# Side-chain changes in a minibinder for the glycerol operon regulatory protein

The target is the glycerol operon regulatory protein.

Target sequence: MRSVDRAVSVLEILARLGEAGVTEIAVELGVHKSTAFRLLGVLENRGLVAQTKDRGKYHLGAGVLRLAGRRPCASTSRRRASRSAGSSPTSWVRR

Starting minibinder: PPPDFDVPIDFNEEGMRAMRRLNRFVFRNLRLGRSRAEIRREFLRRFRRHFPGESEETGRAYFAGLVA

The two are predicted to dock like this:
């Protein structure tokens, strides 16, 4: 029970921060570093978190997208014609 | 088994690498269907090598939390 709460908290922390190291996560949870590392190991095994190439920081893994379910918003596009009104692609280039 | 058993283990860079390999070893062997007792025995043997200053009880607590 408490382990599930803590694991969910890890995911929420990473969603907020984008990425974080083991020490940051331990501070946020109020647990020892080894406890945080254990939780991250469990989550990593499930694909819910992943490490960057430098082994120092964790971020949400692709498993989170898989658990979010199906996202058919773009793959079932049968109406390109909705673009005929606004041909100017401006907003996505801004940053 | 207490779900929030905190076991302070000092991690330097080498310790973090060792613990990551131990985590991977455990989960890999669980996927292969090996018994938990076998996996725990090997885990504790490797844990003792990498963290000789830690007690076996510490290693058992960490393992229990990992596979819980």
């Amino acid at each position: 029970m408490r382990s599930v709460d803590r694991a969910v908290s890890v995911l929420e922390i990473l969603a907020r921060l984008g990425e974080a190291g083991v020490t940051e996560i331990a501070v946020e949870l109020g647990v020892h570093k080894s406890t945080a590392f254990r939780l991250l190991g469990v989550l990593e095994n499930r694909g819910l978190v992943a490490q960057t190439k430098d082994r120092g920081k964790y971020h949400l893994g692709a498993g989170v997208l898989r658990l979010a379910g199906r996202r058919p918003c773009a793959s079932t596009s049968r109406r390109r014609a909705s673009r005929s009104a606004g041909s100017s692609p401006t907003s996505w280039v801004r940053r | 088994p207490p779900p929030d058993f905190d076991v302070p283990i000092d991690f330097n860079e080498e310790g973090m690498r060792a613990m990551r390999r131990l985590n991977r070893f455990v989960f890999r062997n669980l996927r292969l269907g090996r018994s938990r007792a076998e996996i725990r025995r090997e885990f504790l043997r490797r844990f003792r090598r990498h963290f000789p200053g830690e007690s076996e009880e510490t290693g058992r607590a960490y393992f229990a939390g990992l596979v819980a």

All structures and binding outcomes described here come from a model, and none has been measured.

## Round 1: Pro3Thr

Pro3 lies in the loop that opens the binder, where its backbone makes a hydrogen bond to the target's Ser3. With threonine in its place, predicted affinity is essentially unchanged, and the starting design remains the running best.

Thr3 loses that bond and only grazes the target's Arg38. Neither the proline ring nor its hydrogen bond appears to contribute much.

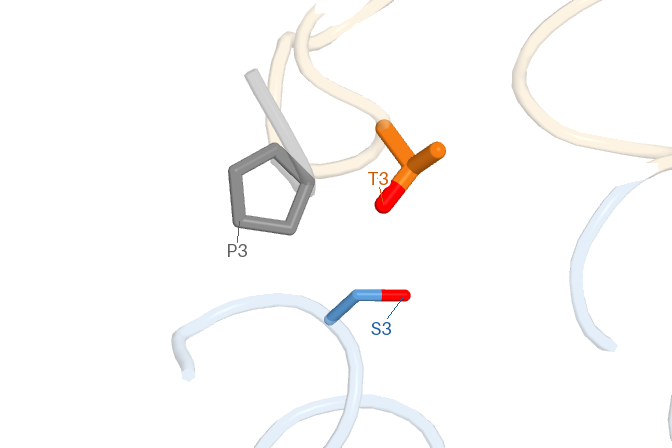
Pro3Thr near the target's Ser3, with the old binder laid onto the new pose; in the close-ups, the old side chain is gray, the new one orange and the target's residues blue. Dashes in these pictures mark polar contacts in a single prediction; only those that persist from model to model count as bonds in the text.

## Round 2: Asp4Asn

The next residue of the binder's loop, Asp4, is in only marginal contact with the target's Arg6. Changing it to asparagine keeps the shape and removes the negative charge. Computed binding goes up, and the variant becomes the running best.

Asn4 has no persistent contact with the target, but the binder's Asp6 gains a salt bridge to the target's Arg38. The benefit is probably indirect: without a second negative charge nearby, the loop may settle in a way that serves Asp6 better.

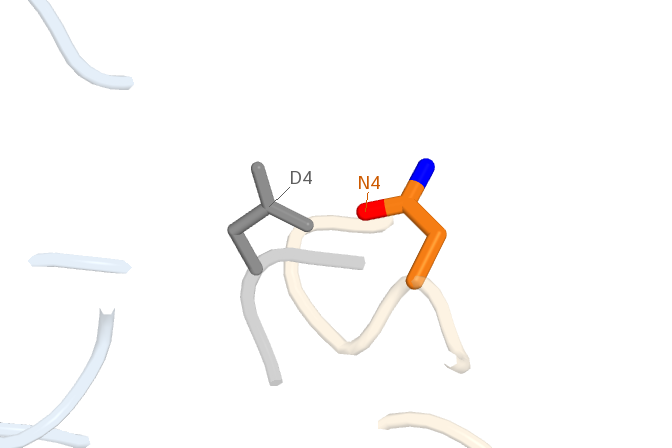
Asp4Asn, with the old binder laid onto the new pose and no target residue close enough to be drawn.

## Round 3: Phe27Met and Leu66Phe

Phe27, in the binder's first helix, rests against the target's Gly41, Val42 and Asn45, while Leu66, in its third helix, lies against the target's Arg38. They change together to methionine and phenylalanine. The variant is expected to be a far weaker binder, and neither mutation is kept.

The model cannot place this binder with confidence, so there are no new contacts to interpret. Methionine may cover the surface around Gly41 less well than a flat ring, or phenylalanine may crowd Arg38. The round cannot separate these possibilities.

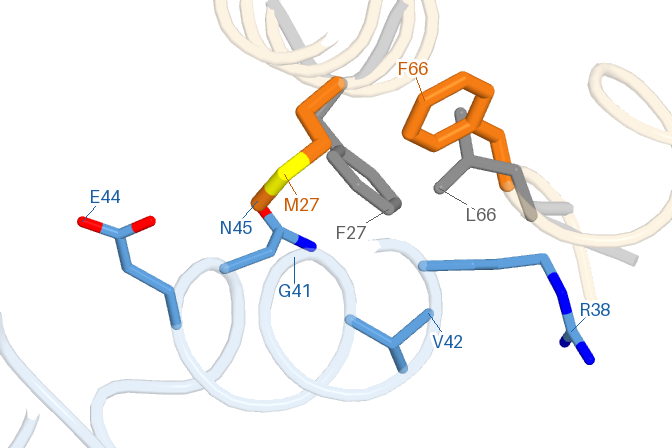
Phe27Met and Leu66Phe, with the variant laid onto the earlier design's pose beside the target's Arg38, Gly41, Val42, Glu44 and Asn45.

## Round 4: Phe11Asp

Phe11 sits in the binder's opening loop and touches the target's Lys33, Ser34 and Phe37. When it becomes aspartate, predicted affinity decreases sharply, and the running best stands.

No reliable pose emerges. Although the target's Lys33 might seem a natural partner for an acid, the site probably needs nonpolar cover for Phe37. A short carboxylate offers little of that and is costly to remove from water.

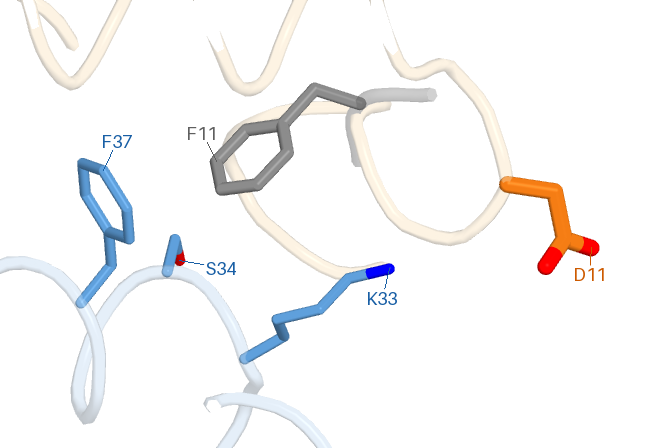
Phe11Asp, with the variant laid onto the earlier design's pose beside the target's Lys33, Ser34 and Phe37.

## Round 5: Phe27Trp

The binder's Phe27, which covers Gly41, Val42 and Asn45 on a target helix, is now changed on its own to the larger tryptophan. This variant is far inferior by the score and is set aside.

Its position on the target is uncertain. Glycine has no side chain and leaves a shallow hollow on a helix, which a phenyl ring can occupy. The fused rings of tryptophan may be too broad for that space.

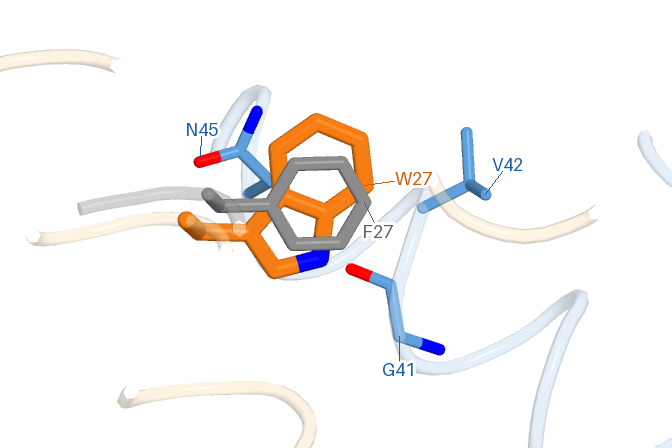
Phe27Trp with the target's Gly41, Val42 and Asn45.

## Round 6: Asp6Tyr

From the binder's opening loop, Asp6 forms salt bridges with the target's Arg6 and Arg38. Tyrosine replaces this small acid with a large, neutral aromatic group. Computed binding goes down steeply, so aspartate stays.

The model finds no convincing arrangement for the complex. Tyrosine can lie against an arginine but cannot balance its charge. The loss of both salt bridges is a likely cause, perhaps compounded by the added bulk.

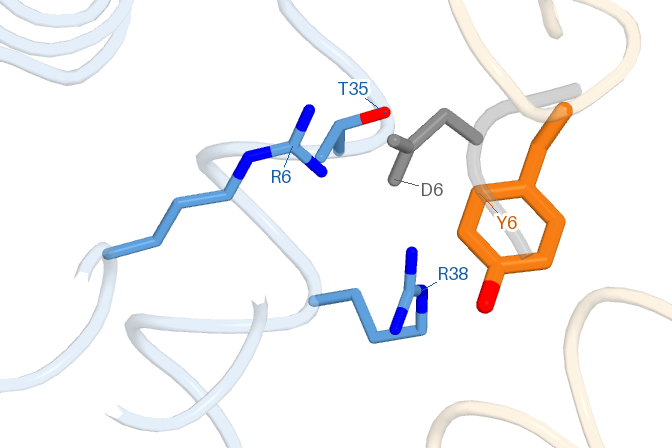
Asp6Tyr with the target's Arg6, Thr35 and Arg38.

## Round 7: Arg31Ser

Arg31, in the binder's first helix, donates a hydrogen bond to the target's Asn45. Shortening it to serine leaves predicted affinity about level, and the running best keeps its arginine.

Ser31 makes no lasting contact with the target, so the hydrogen bond seems dispensable. Such a bond may gain little over the bonds that both partners could otherwise make with water.

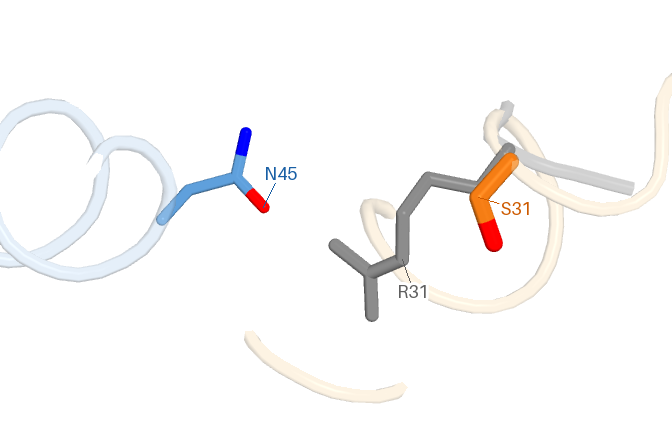
Arg31Ser with the target's Asn45.

## Round 8: Tyr62His

Tyr62, in the binder's third helix, leans against the target's Arg38. Histidine offers a smaller, more polar ring at this position. Predicted affinity is much lower, and the mutation is dropped.

The variant has no dependable pose. An electron-rich tyrosine ring is a good neighbour for arginine, and histidine may supply too little surface to replace it. The change could also disturb packing among the binder's own helices.

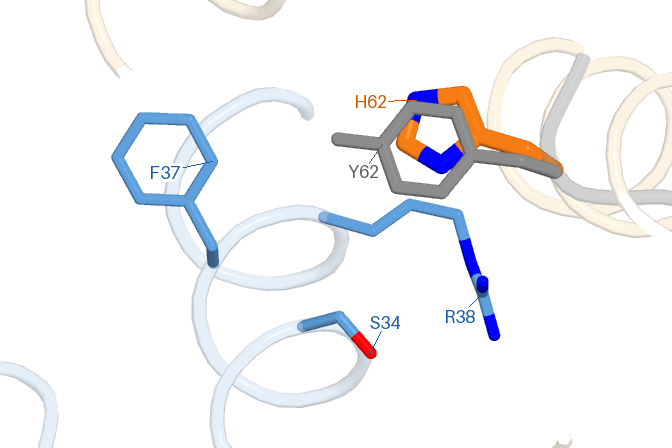
Tyr62His with the target's Ser34, Phe37 and Arg38.

## Round 9: Phe27His

Histidine is next placed at the binder's position 27, where phenylalanine contacts the target's Gly41, Val42 and Asn45. The result is expected to be a much weaker binder, and Phe27 is retained.

Again the model cannot settle on a pose. Histidine and tryptophan both fare poorly here as single mutations, so an aromatic ring alone is apparently insufficient. The patch seems to favor the size and wholly nonpolar character of phenylalanine.

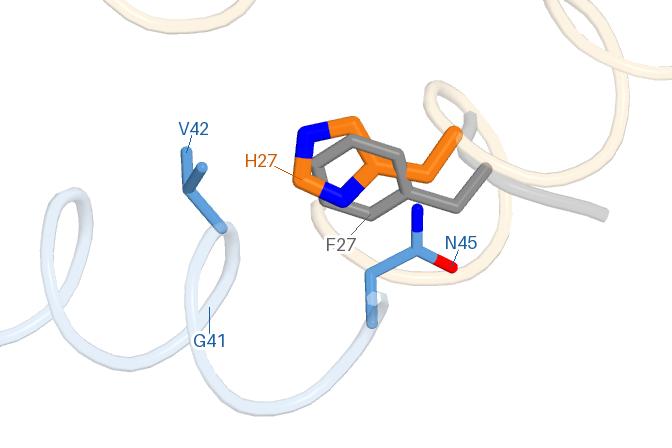
Phe27His with the target's Gly41, Val42 and Asn45.

## Round 10: Arg20Lys

In the running best, Arg20 of the first helix lies against the target's Phe37. Lysine preserves the positive charge on a slimmer side chain. Predicted affinity increases, making this variant the running best.

Lys20 keeps the contact with Phe37 and adds a salt bridge to the target's Glu44 and a hydrogen bond to its Gln51. Its carbon chain can still lie along the aromatic ring, while its compact charged tip probably fits among these polar partners more readily than arginine's broad guanidinium group.

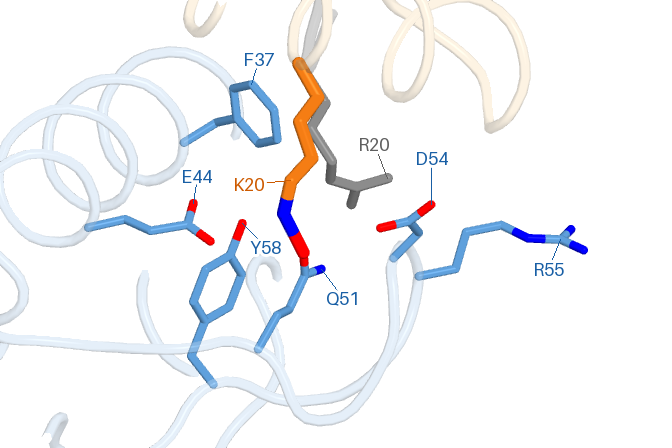
Arg20Lys with the target's Phe37, Glu44, Gln51, Asp54, Arg55 and Tyr58.

## Round 11: Phe11Leu and Ala61Ile

The binder's Phe11, which meets the target's Lys33, Ser34 and Phe37, becomes leucine. At the same time Ala61, a third-helix residue with no regular target contact, becomes isoleucine. The double variant is superior by the score, and both mutations pass into the running best.

Leu11 stays against Ser34 and Phe37 and makes a backbone hydrogen bond with Lys33, whereas Ile61 has no regular target contact either. Elsewhere, the binder's Asp6 comes to rest against the target's Thr35, and its Val7 gains a backbone hydrogen bond to the target's Ser34.

Leucine may let the loop sit closer while keeping the nonpolar surface that aspartate lacked, and isoleucine may firm up the binder's fold. Neither is tried alone, so the gain belongs to the pair.

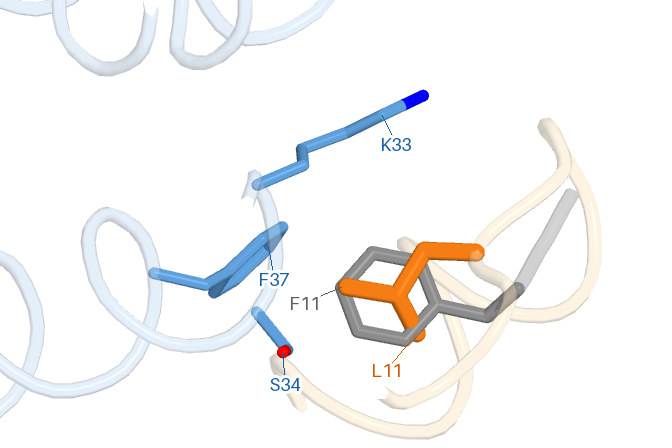
Phe11Leu with the target's Lys33, Ser34 and Phe37.

## Round 12: Val7Phe

Val7, in the binder's opening loop, engages the target's Ser34 through a backbone hydrogen bond. With the bulkier phenylalanine here, computed binding goes down by a wide margin, and valine is kept.

The backbone bond survives, but the pose shifts. The binder's Asp6 loses its salt bridges to the target's Arg6 and Arg38 and its packing against Thr35, and now touches the target's His32. The larger ring probably cannot be housed without displacing the loop, at the expense of the neighbouring residue's contacts.

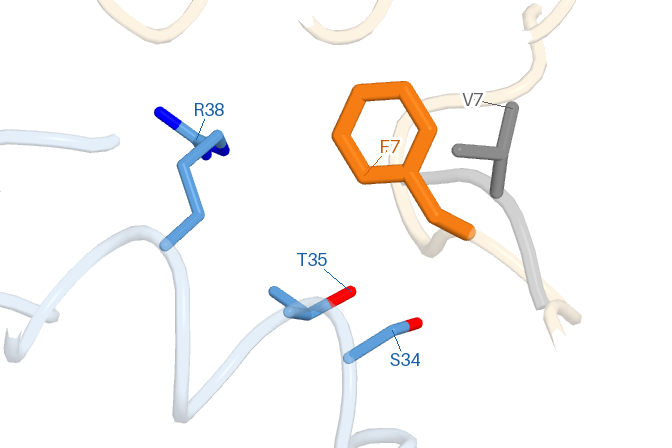
Val7Phe with the target's Ser34, Thr35 and Arg38.

## Round 13: Arg36Ile

Arg36 belongs to the binder's second helix and has no consistent contact with the target. Exchanging it for isoleucine makes no appreciable difference to predicted affinity, and the running best is unchanged.

Ile36 also fails to engage the target steadily. That probably explains why the position tolerates a switch from a charged side chain to a hydrophobic one.

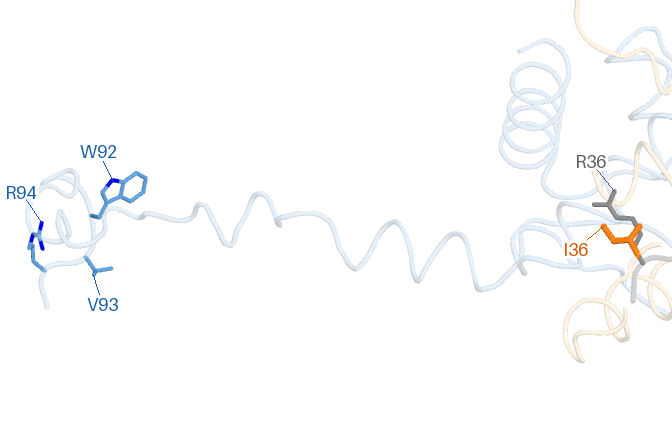
Arg36Ile with the target's Trp92, Val93 and Arg94.

## Round 14: Asn23Gln

Asn23, in the binder's first helix, only brushes the target's Phe37 and Gly41. Glutamine carries the same amide on a chain one carbon longer. The variant is expected to be a stronger binder and takes over as the running best.

Gln23 lies against Phe37 and makes a hydrogen bond to its backbone, suggesting that the extra length closes a gap. The binder's Lys20 also trades its hydrogen bond with the target's Gln51 for one with Tyr58. A salt bridge from the binder's Glu13 to the target's Arg55 disappears, a loss that the new contacts seem to outweigh.

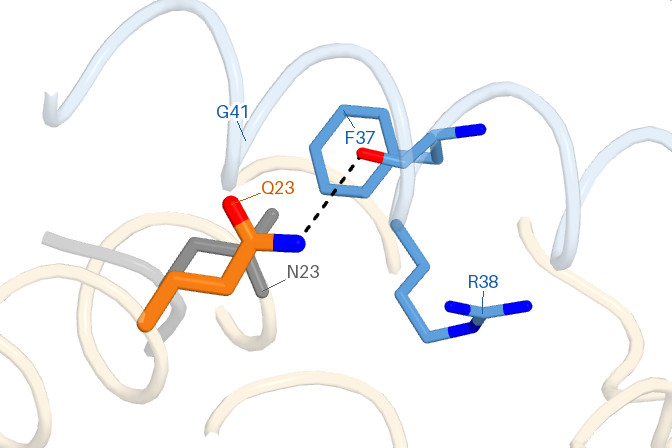
Asn23Gln with the target's Phe37, Arg38 and Gly41.

## Round 15: Asp6Gln

The binder's Asp6 now pairs with the target's Arg6 and Arg38, and it both touches and hydrogen-bonds to the target's Thr35. Glutamine is also polar, but longer and uncharged. Predicted affinity is lower with this mutation, which is not carried forward.

Gln6 gives up all those contacts and rests against the target's Val31. The binder's Lys20 regains its bond to the target's Gln51, while Gln23 loses its bond to the backbone of the target's Phe37. Together with the tyrosine variant, this suggests that position 6 needs a negative charge within reach of both arginines.

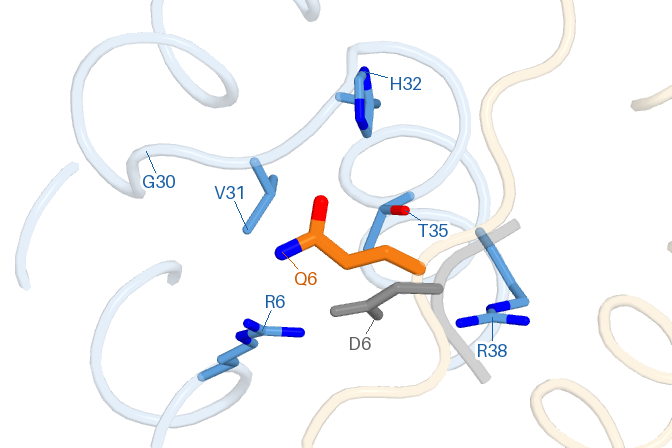
Asp6Gln with the target's Arg6, Gly30, Val31, His32, Thr35 and Arg38.

## Round 16: Gly65Ser

Gly65, in the binder's third helix, makes a backbone hydrogen bond with the target's Arg38. Serine introduces a small side chain with a hydroxyl group. Predicted affinity decreases greatly, and glycine remains.

Ser65 both touches Arg38 and hydrogen-bonds to it, yet two other bonds vanish: from the binder's Asp6 to the target's Thr35, and from its Gln23 to the backbone of the target's Phe37. Even a small side chain may wedge this part of the interface apart, although the contacts only partly explain so large a drop.

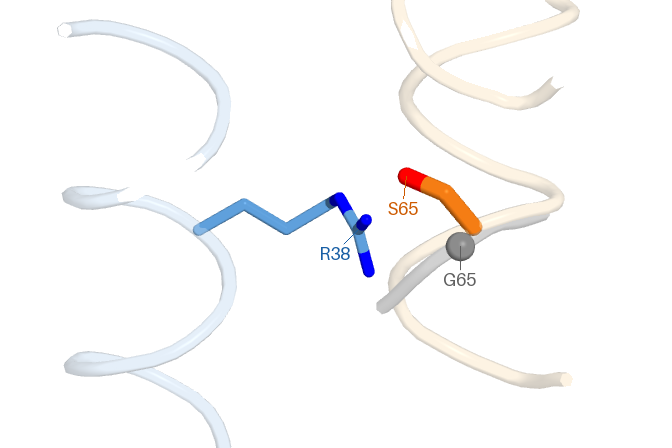
Gly65Ser with the target's Arg38.

## The resulting design

The overall best is the design from round 14, which carries Asp4Asn, Phe11Leu, Arg20Lys, Asn23Gln and Ala61Ile. Its predicted affinity is far higher than that of the starting design, and its interface is modelled with confidence.

Final sequence: PPPNFDVPIDLNEEGMRAMKRLQRFVFRNLRLGRSRAEIRREFLRRFRRHFPGESEETGRIYFAGLVA

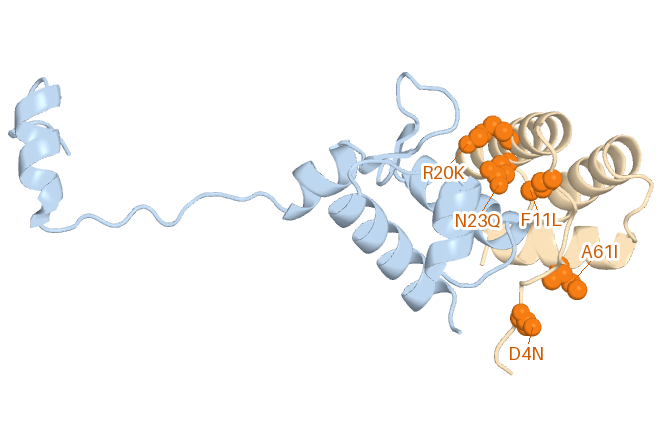
The whole final complex, with the target in pale blue, the binder in pale orange and the side chains that differ from the start as orange spheres.

## What this target wants from a binder

The predictions favor a binder that covers the target's helical stretch from Lys33 to Asn45. The target's Phe37 gathers the nonpolar binder residues Leu11, Met16 and Met19, along with Lys20 and Gln23. Lysine at position 20 also reaches the target's Glu44 and Tyr58, and glutamine at 23 is long enough to bond to the target's backbone. Over the target's Gly41 and Val42, phenylalanine is preferred at position 27.

Around the target's Arg38, the favored arrangement is an aspartate at binder position 6 that also pairs with the target's Arg6, a tyrosine at 62 and a glycine at 65. The binder's Leu66 contacts the same arginine, though its importance is not tested alone. The opening loop follows the target's His32, Lys33 and Ser34, with backbone hydrogen bonds from binder positions 7, 9 and 11, and a neutral asparagine at 4 appears to help indirectly. Positions 3, 31 and 36 tolerate the replacements tried.

The predictions argue against removing the charge at binder position 6, adding bulk at 7 or 65, placing an acid at 11, shrinking the ring at 62, or using a larger or more polar ring at 27. They favor modest adjustments of length, shape and charge that leave the main contacts in place.